# Reshaping a nanobody against an FHA domain

Our target is an FHA domain-containing protein from Chloroflexota.

Here is its sequence: MKSKGKLAIHINNFGGATFVVTAPDVEGRIIGRSGNQDGFMPDIDLNDYGAREAGVSRRHAVLVNYGGDVHIIDLDSVNGTFINGERLMPNQPYRFDQGDQISIGNLVLQIEPLAEK

And here is our starting nanobody, numbered sequentially rather than by an antibody scheme: DVQLVESGGGLVNPGGSLRLSCAASGRTFDILSSGWFRQAPGKEREFVVAIQIANRTYDAVSLEGRFTISRDNAKNTVYLQINSLRPEDTAVYYCASSKRFFSPRTRSPEFYDYWGQGTLVTVSS

A model of the two together, with the target as the first chain:
């Protein structure tokens, strides 16, 4: 999946939700959960979707531009990052495609390019 | 909001080894790359070695692999191992970190957003 334009991130648990973020370029897009007291906000903040109960770390994973394609890197999360049920090695970039199921702890995401005008 | 503090510098004999530490504190959340630079008296700051969050490392070719970077995420600490020390390695060593994942400019100071105060390494007989 090319890392340009915008991405739609769909949360498939508990009635679903959709985020829109700019695809990563030189900086990553952090996936995790915010805390109420430290002012930290990931780019994809799962806090409002039961992330703590689902085992999502504050700094769980990052979306990066690697060779022009979107990759995901697990950031030594407590409960792991998975692509289609397979656990990722920490600190290693993995390419994924539209339609893949991305698990952040127990939350399941699907990520796809968002069409623009 | 990110503070980097180097330690471990000092006086060492030629041929010896030294390990420097760089402790990060504050809002370290966005850091995706870390590196070491050095500045000898009367010279410009030069790149030594860097590591990115995906554990890929980059070193200065002229240093012939004598400098190795490593990271301990639990301690928010990055290390520089210096082996086979030579008098020309005498310099102030600076830790730096960046919010950027990767760029051809990883060896350039402008790639890095945060800098430590430096720690002096002196190599003498």
């Amino acid at each position: 999946m090319k890392s340009k334009g915008k991405l739609a991130i769909h949360i498939n648990n508990f009635g679903g939700a959709t985020f829109v973020v700019t695809a990563p370029d030189v900086e990553g897009r952090i996936i995790g959960r915010s805390g109420n007291q430290d002012g930290f906000m990931p780019d994809i903040d799962l806090n409002d979707y039961g992330a703590r109960e689902a085992g999502v770390s504050r700094r769980h994973a990052v979306l990066v531009n690697y060779g022009g394609d979107v990759h995901i890197i697990d950031l030594d999360s407590v409960n792991g990052t998975f692509i289609n049920g397979e656990r990722l090695m920490p600190n290693q970039p993995y390419r994924f495609d539209q339609g893949d199921q991305i698990s952040i702890g127990n939350l399941v995401l699907q990520i796809e390019p968002l069409a623009e005008k | 909001d990110v503070q980097l503090v180097e330690s471990g510098g000092g006086l060492v004999n030629p041929g010896g080894s030294l390990r420097l530490s760089c402790a990060a504190s504050g809002r370290t959340f966005d850091i995706l790359s870390s590196g070491w630079f050095r500045q000898a008296p009367g010279k410009e700051r030069e790149f030594v070695v860097a590591i990115q969050i995906a554990n890929r490392t980059y070193d200065a070719v002229s240093l012939e692999g004598r400098f190795t970077i490593s990271r301990d995420n639990a301690k928010n600490t990055v290390y520089l191992q210096i082996n086979s020390l030579r008098p020309e390695d005498t310099a102030v060593y600076y830790c730096a970190s960046s919010k950027r994942f990767f760029s051809p400019r990883t060896r350039s100071p402008e790639f890095y957003d945060y800098w430590g105060q430096g720690t002096l390494v002196t190599v003498s007989s």

Every structure and binding effect we discuss is a computed prediction, not an experimental measurement.

## Mutant 1

For I53→L, R56→M and S103→G, the model expects binding to rise. In the binder's CDR2, L53 keeps isoleucine's contact with target L75 and adds target R59, while M56 settles against target Y66, which arginine only grazes. In CDR3, G103 makes a backbone hydrogen bond with target V26, where serine has no steady contact.

Notice that the pose shifts, too. Binder F101 gives up its own backbone bond to target V26 and its contact with target Y66. Binder L32, A54 and R100 pick up target I30, N91 and E27, respectively. Glycine's flexibility may permit this rearrangement, but we cannot separate the three substitutions. Together they become the incumbent, the best design so far and the one we build on.

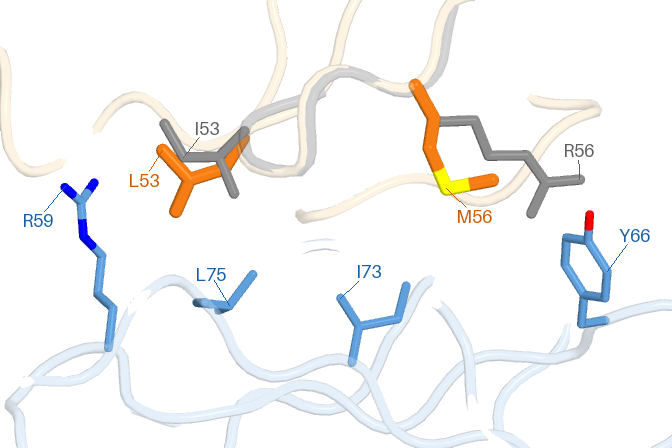
I53→L and R56→M near target R59, Y66, I73 and L75, with the old binder laid onto the new pose, old side chains gray, new ones orange and target residues blue. Dashes in these pictures mark polar contacts in a single prediction; the text counts only contacts that most of the models share.

## Mutant 2

F29→M with N55→D is flagged for a large predicted loss of affinity. Binder F29, in CDR1, nestles against target F40, R58 and R59, and its backbone hydrogen-bonds to that R59. Binder N55 only brushes target N91. The model cannot place this mutant reliably, so we have no new contacts to read. Plausibly, flexible methionine is a poor substitute for a flat ring among aromatic and arginine side chains. The incumbent stays.

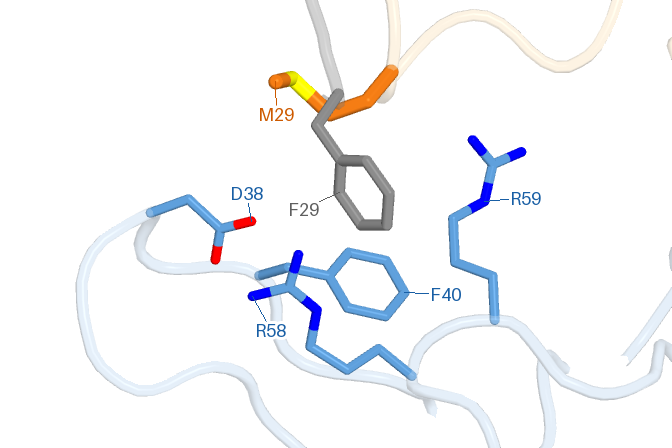
F29→M beside target D38, F40, R58 and R59.

## Mutant 3

The predicted effect of F29→S with F102→Y is strongly detrimental, and no dependable pose emerges. Serine is probably too small to cover target F40, R58 and R59 as phenylalanine does. Binder F102 only skims target V26 and E27, though the added hydroxyl could also matter. We keep neither substitution.

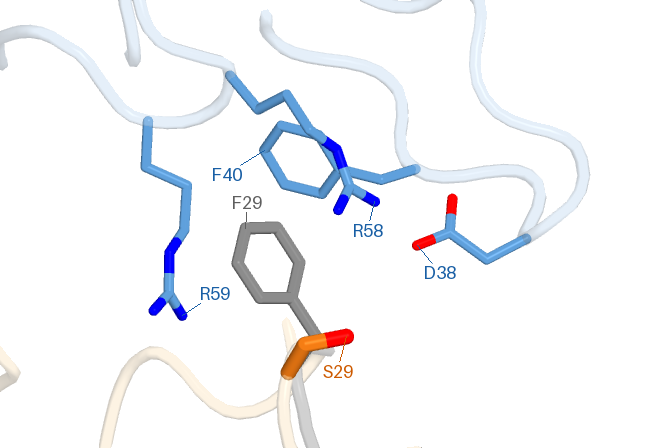
F29→S, overlaid on the earlier pose, with target D38, F40, R58 and R59.

## Mutant 4

Y58→H and P104→R leave the nanobody a stronger predicted binder. Proline hardly reaches target N65, whereas R104 lies against it and forms a salt bridge with target D25. Binder position 58 has no steady contact before or after, and binder M56 loses its hold on target Y66. The new charge pair is the likelier explanation, although it is not tested alone. Both substitutions enter the incumbent.

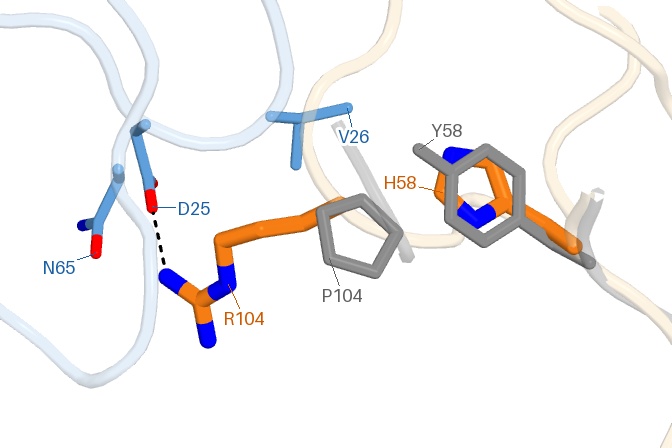
P104→R and Y58→H, with target D25, V26 and N65.

## Mutant 5

For I31→R and R100→K, the model expects binding to fall sharply, and it offers no trustworthy pose. Binder R100 rests on target E27 and forms a salt bridge with it; lysine keeps the charge but changes the reach and hydrogen-bonding geometry. Binder I31 lightly touches target R59, so arginine there might be repelled. The incumbent stands.

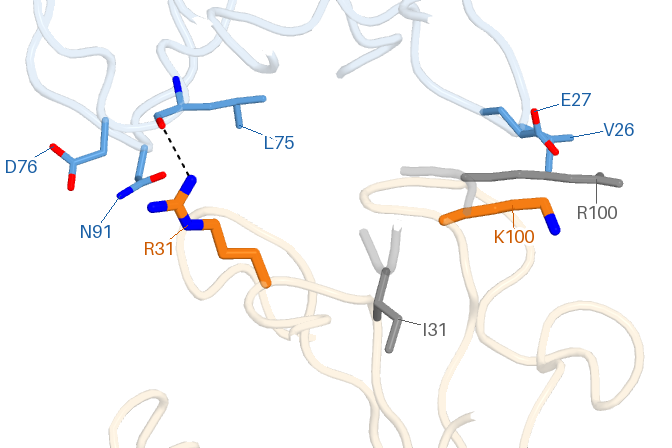
R100→K and I31→R, with target V26, E27, L75, D76 and N91.

## Mutant 6

N55→G, H58→L and T106→V draw a flag for a steep drop in predicted affinity. In the incumbent, T106 sits against target V26, N55 grazes target N91, and H58 has no steady partner. Valine removes a hydroxyl and glycine loosens the backbone, so loop shape may suffer, but without a reliable pose that is a guess. We carry none forward.

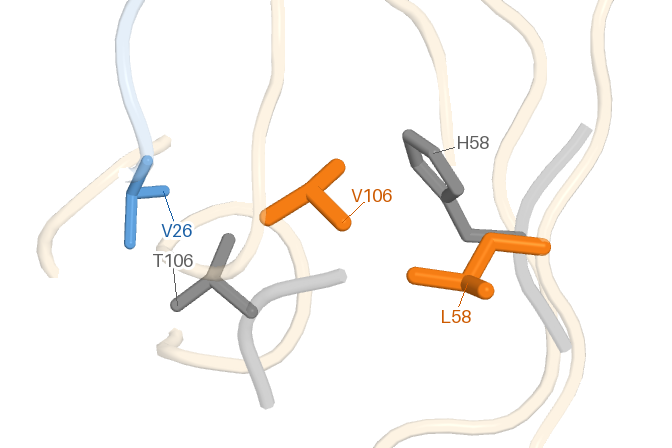
T106→V and H58→L, overlaid on the earlier pose, with target V26.

## Mutant 7

The computed effect of R27→L with N55→T is very unfavorable, and the mutant's placement is uncertain. Binder R27 donates a hydrogen bond to the backbone of target D38, something a leucine side chain cannot do. Threonine also introduces branching at binder position 55, on the fringe of target N91. Either could contribute, and we retain the incumbent.

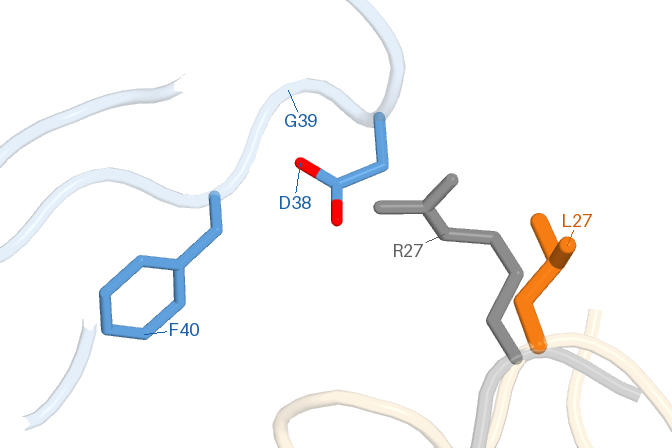
R27→L, overlaid on the earlier pose, near target D38, G39 and F40.

## Mutant 8

A54→L, F102→W and G103→Y leave us a much weaker predicted binder, with no convincing pose. All three add bulk: where binder A54 meets target N91, where binder F102 skims target V26 and E27, and where binder G103 bonds to the backbone of target V26. Crowding is a reasonable inference, though we cannot say where. The incumbent is unchanged.

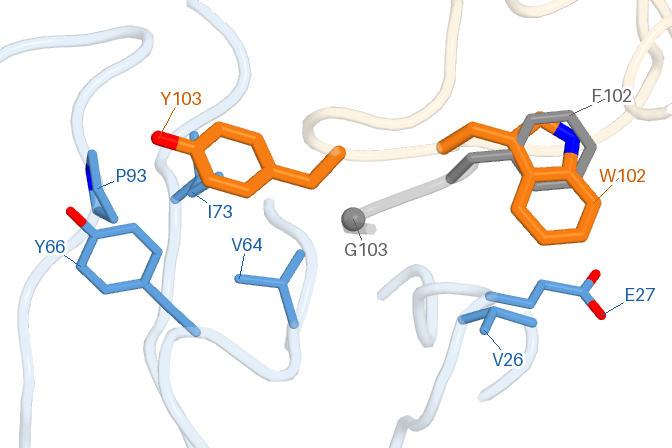
G103→Y and F102→W among target V26, E27, V64, Y66, I73 and P93.

## Mutant 9

With A54→I and R104→P, the model expects far weaker binding and cannot settle on a pose. Returning to proline removes the charge that pairs with target D25, and isoleucine may be too large for alanine's place against target N91. We keep A54 and R104 in the binder.

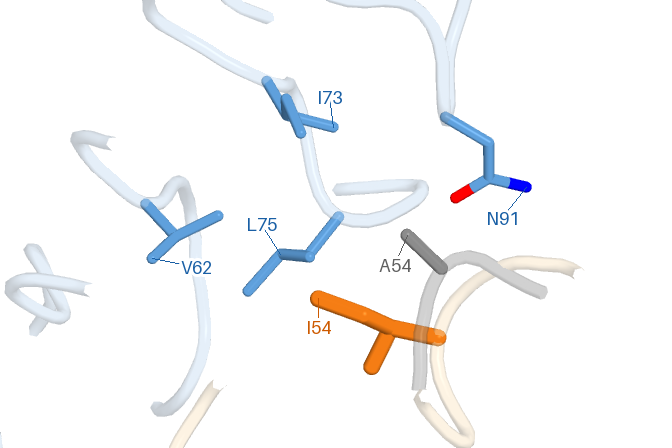
A54→I, overlaid on the earlier pose, with target V62, I73, L75 and N91.

## Mutant 10

The flag on R27→K with L32→I is a large predicted affinity loss. Here we do have contacts to compare. Lysine loses arginine's hydrogen bond to the backbone of target D38 and now merely brushes that residue. Isoleucine keeps leucine's contact with target I30 but loses target R59.

Elsewhere, binder R104 slips off target N65, while binder I31 gains a backbone hydrogen bond to target R59 and binder F101 reaches target I30. Those gains apparently do not compensate, which suggests that exact shape matters even when chemical class is preserved. The incumbent holds.

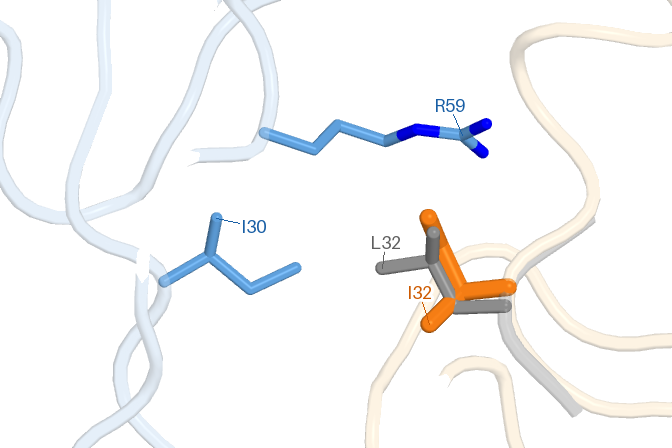
L32→I beside target I30 and R59.

## Mutant 11

The modelled effect of L32→Q with A54→R is severely detrimental, with no reliable placement. Glutamine puts a polar amide where leucine lies against target I30 and R59. Arginine puts a long, charged chain where alanine meets target N91. Both could disrupt close packing, and we keep neither.

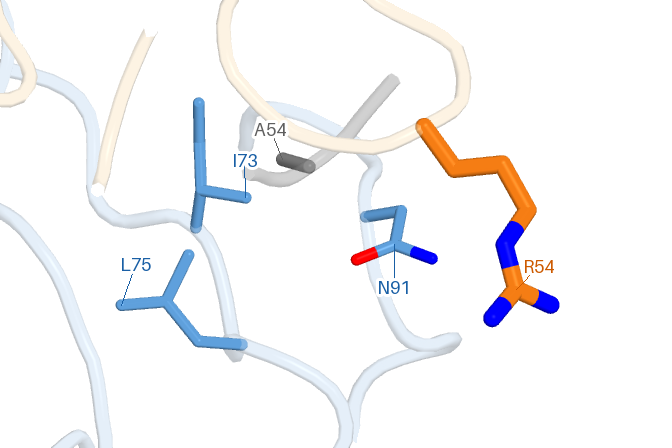
A54→R, overlaid on the earlier pose, near target I73, L75 and N91.

## Mutant 12

L32→D, R100→S and R104→H make the nanobody a far weaker binder in the prediction, and its pose is unresolved. Think about the charges. We remove the arginines that pair with target E27 and D25, and neither serine nor mostly neutral histidine is likely to replace them. We also put an acid where leucine meets hydrophobic target I30. The incumbent remains.

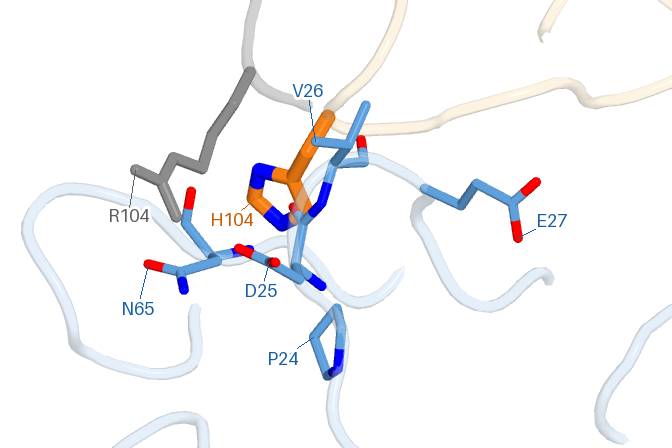
R104→H, overlaid on the earlier pose, with target P24, D25, V26, E27 and N65.

## Mutant 13

For I31→D and G103→Y, binding is expected to fall a long way. You might hope that aspartate would pair with target R59, which binder I31 grazes, but no credible pose supports that. Tyrosine may obstruct the close backbone approach that glycine makes to target V26. That fits mutant 8 too, although neither isolates it. We discard both.

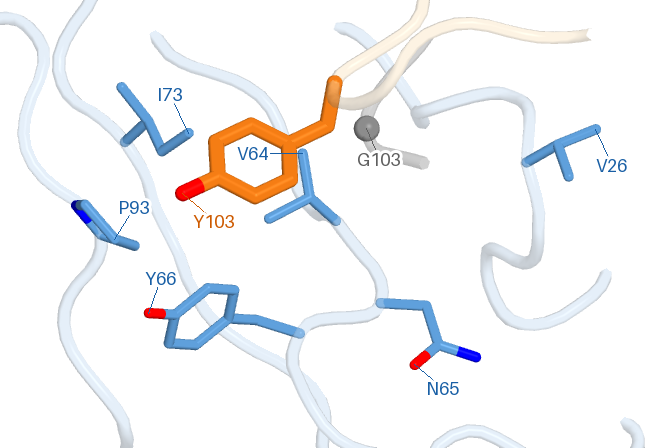
G103→Y among target V26, V64, N65, Y66, I73 and P93.

## Mutant 14

F29→G, G103→S and R104→P are flagged for a major loss of computed affinity, and the model finds no secure pose. We have stripped away the ring that meets target F40, R58 and R59, and restored two starting CDR3 residues in place of those engaging target D25, V26 and N65. Two contact patches probably suffer at once. We stay with the incumbent.

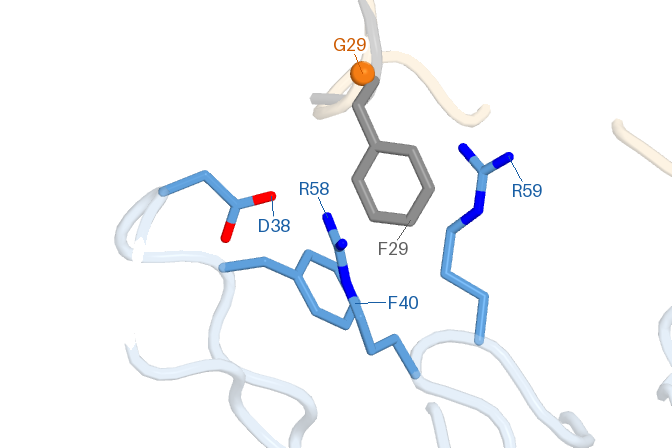
F29→G, overlaid on the earlier pose, beside target D38, F40, R58 and R59.

## Mutant 15

The effect of R104→N with F111→Y is predicted to be highly detrimental. Asparagine is short and neutral, so it cannot keep the salt bridge to target D25. Tyrosine adds a hydroxyl to a ring resting against target E27. Lacking a dependable pose, we can only suspect the lost charge. Neither goes forward.

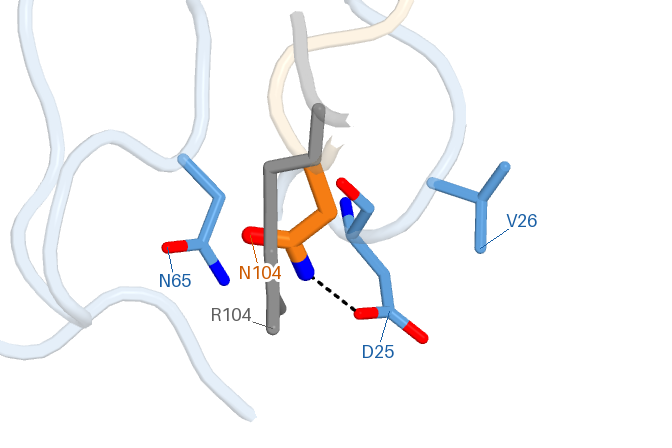
R104→N near target D25, V26 and N65.

## Mutant 16

E110→R and F111→L leave us a stronger predicted binder. Yet binder position 110 has no steady target contact either way, and leucine gives up phenylalanine's contact with target E27. The gains appear elsewhere: binder F101 meets target I30, and binder R104 adds a backbone hydrogen bond with target V26. Perhaps CDR3 settles differently, since contacts at the substituted positions do not explain the result. This becomes the incumbent.

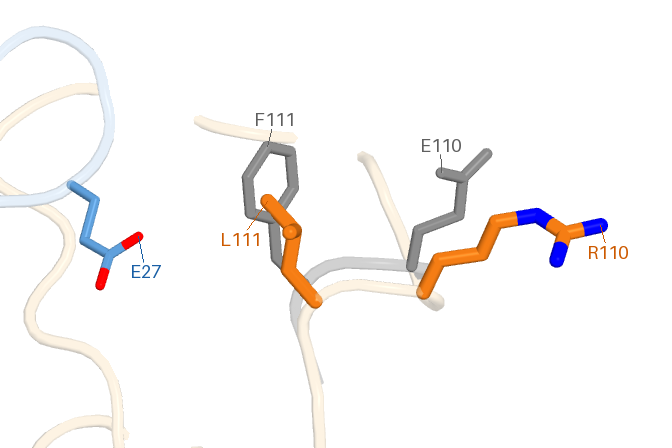
F111→L and E110→R, with target E27.

## Mutant 17

For R105→L and S108→E, the model expects binding to fall. Binder position 105 just brushes target V26 with either side chain, position 108 has no steady partner, and binder F101 even gains target L75. So the contacts offer little explanation. Making CDR3 less positive may suit the acidic target D25 and E27 less well. We keep the incumbent.

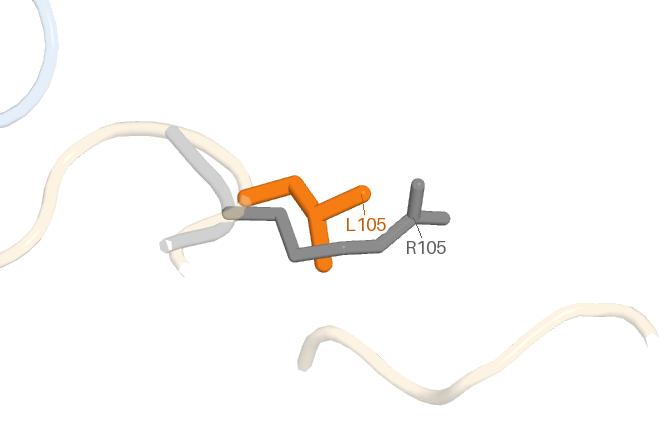
R105→L, with no target residue close enough to be drawn.

## Mutant 18

A54→P, F101→L and F102→W carry a flag for a large predicted affinity loss, with no pose we can trust. Binder F101 covers target I30, V62 and V64 and makes a backbone bond with target G28; leucine may fill that hydrophobic patch less completely. Proline could also distort CDR2 beside target N91, and tryptophan enlarges a residue that only skims target V26. We adopt none of them.

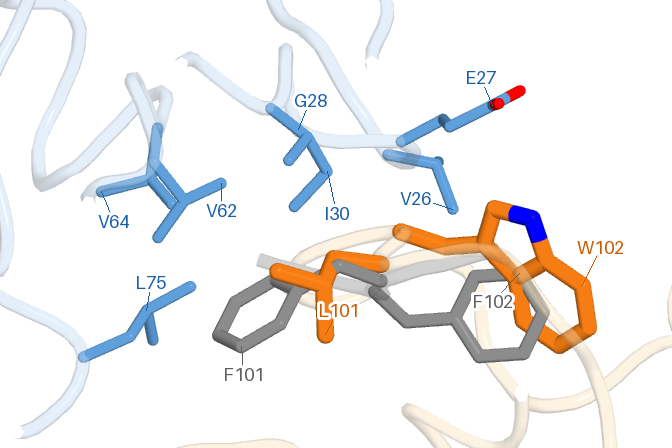
F101→L and F102→W, overlaid on the earlier pose, with target V26, E27, G28, I30, V62, V64 and L75.

## What this target wants from a binder

Our best design is mutant 16, carrying I53→L, R56→M, Y58→H, S103→G, P104→R, E110→R and F111→L. It is predicted to bind far better than the start, with moderate confidence in its interface.

Here is its sequence: DVQLVESGGGLVNPGGSLRLSCAASGRTFDILSSGWFRQAPGKEREFVVAIQLANMTHDAVSLEGRFTISRDNAKNTVYLQINSLRPEDTAVYYCASSKRFFGRRTRSPRLYDYWGQGTLVTVSS

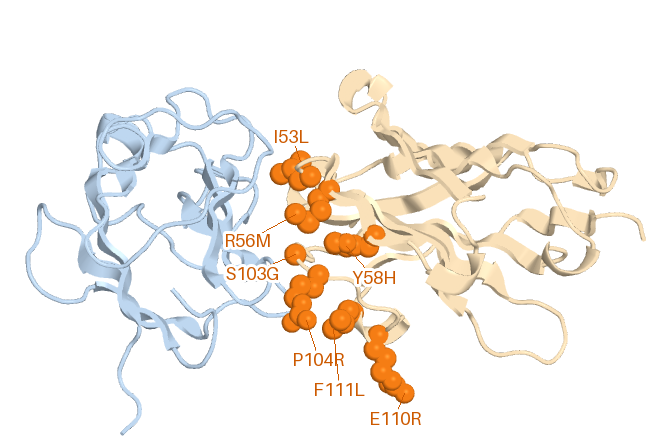
The whole final complex, with the target pale blue, the binder pale orange and side chains that differ from the start as orange spheres.

In the binder's CDR1 and CDR2, the predictions favor well-fitted nonpolar side chains: aromatic F29 against target F40, R58 and R59, L32 on target I30, L53 on target R59 and L75, and small A54 beside target N91.

In CDR3, they favor aromatic F101 over target I30, V62 and V64, with R100 facing target E27 and R104 pairing with target D25. Backbone hydrogen bonds join binder F101 to target G28, and binder G103 and R104 to target V26, where binder T106 also rests.

Because the substitutions come in groups, rules for single positions remain inferences. Still, the predictions disfavor binders that lose the rings at 29 or 101, add bulk at 54 or 103, make 32 polar, or replace the arginines at 27, 100 or 104. Even substitutions that look conservative call for caution at these contacts.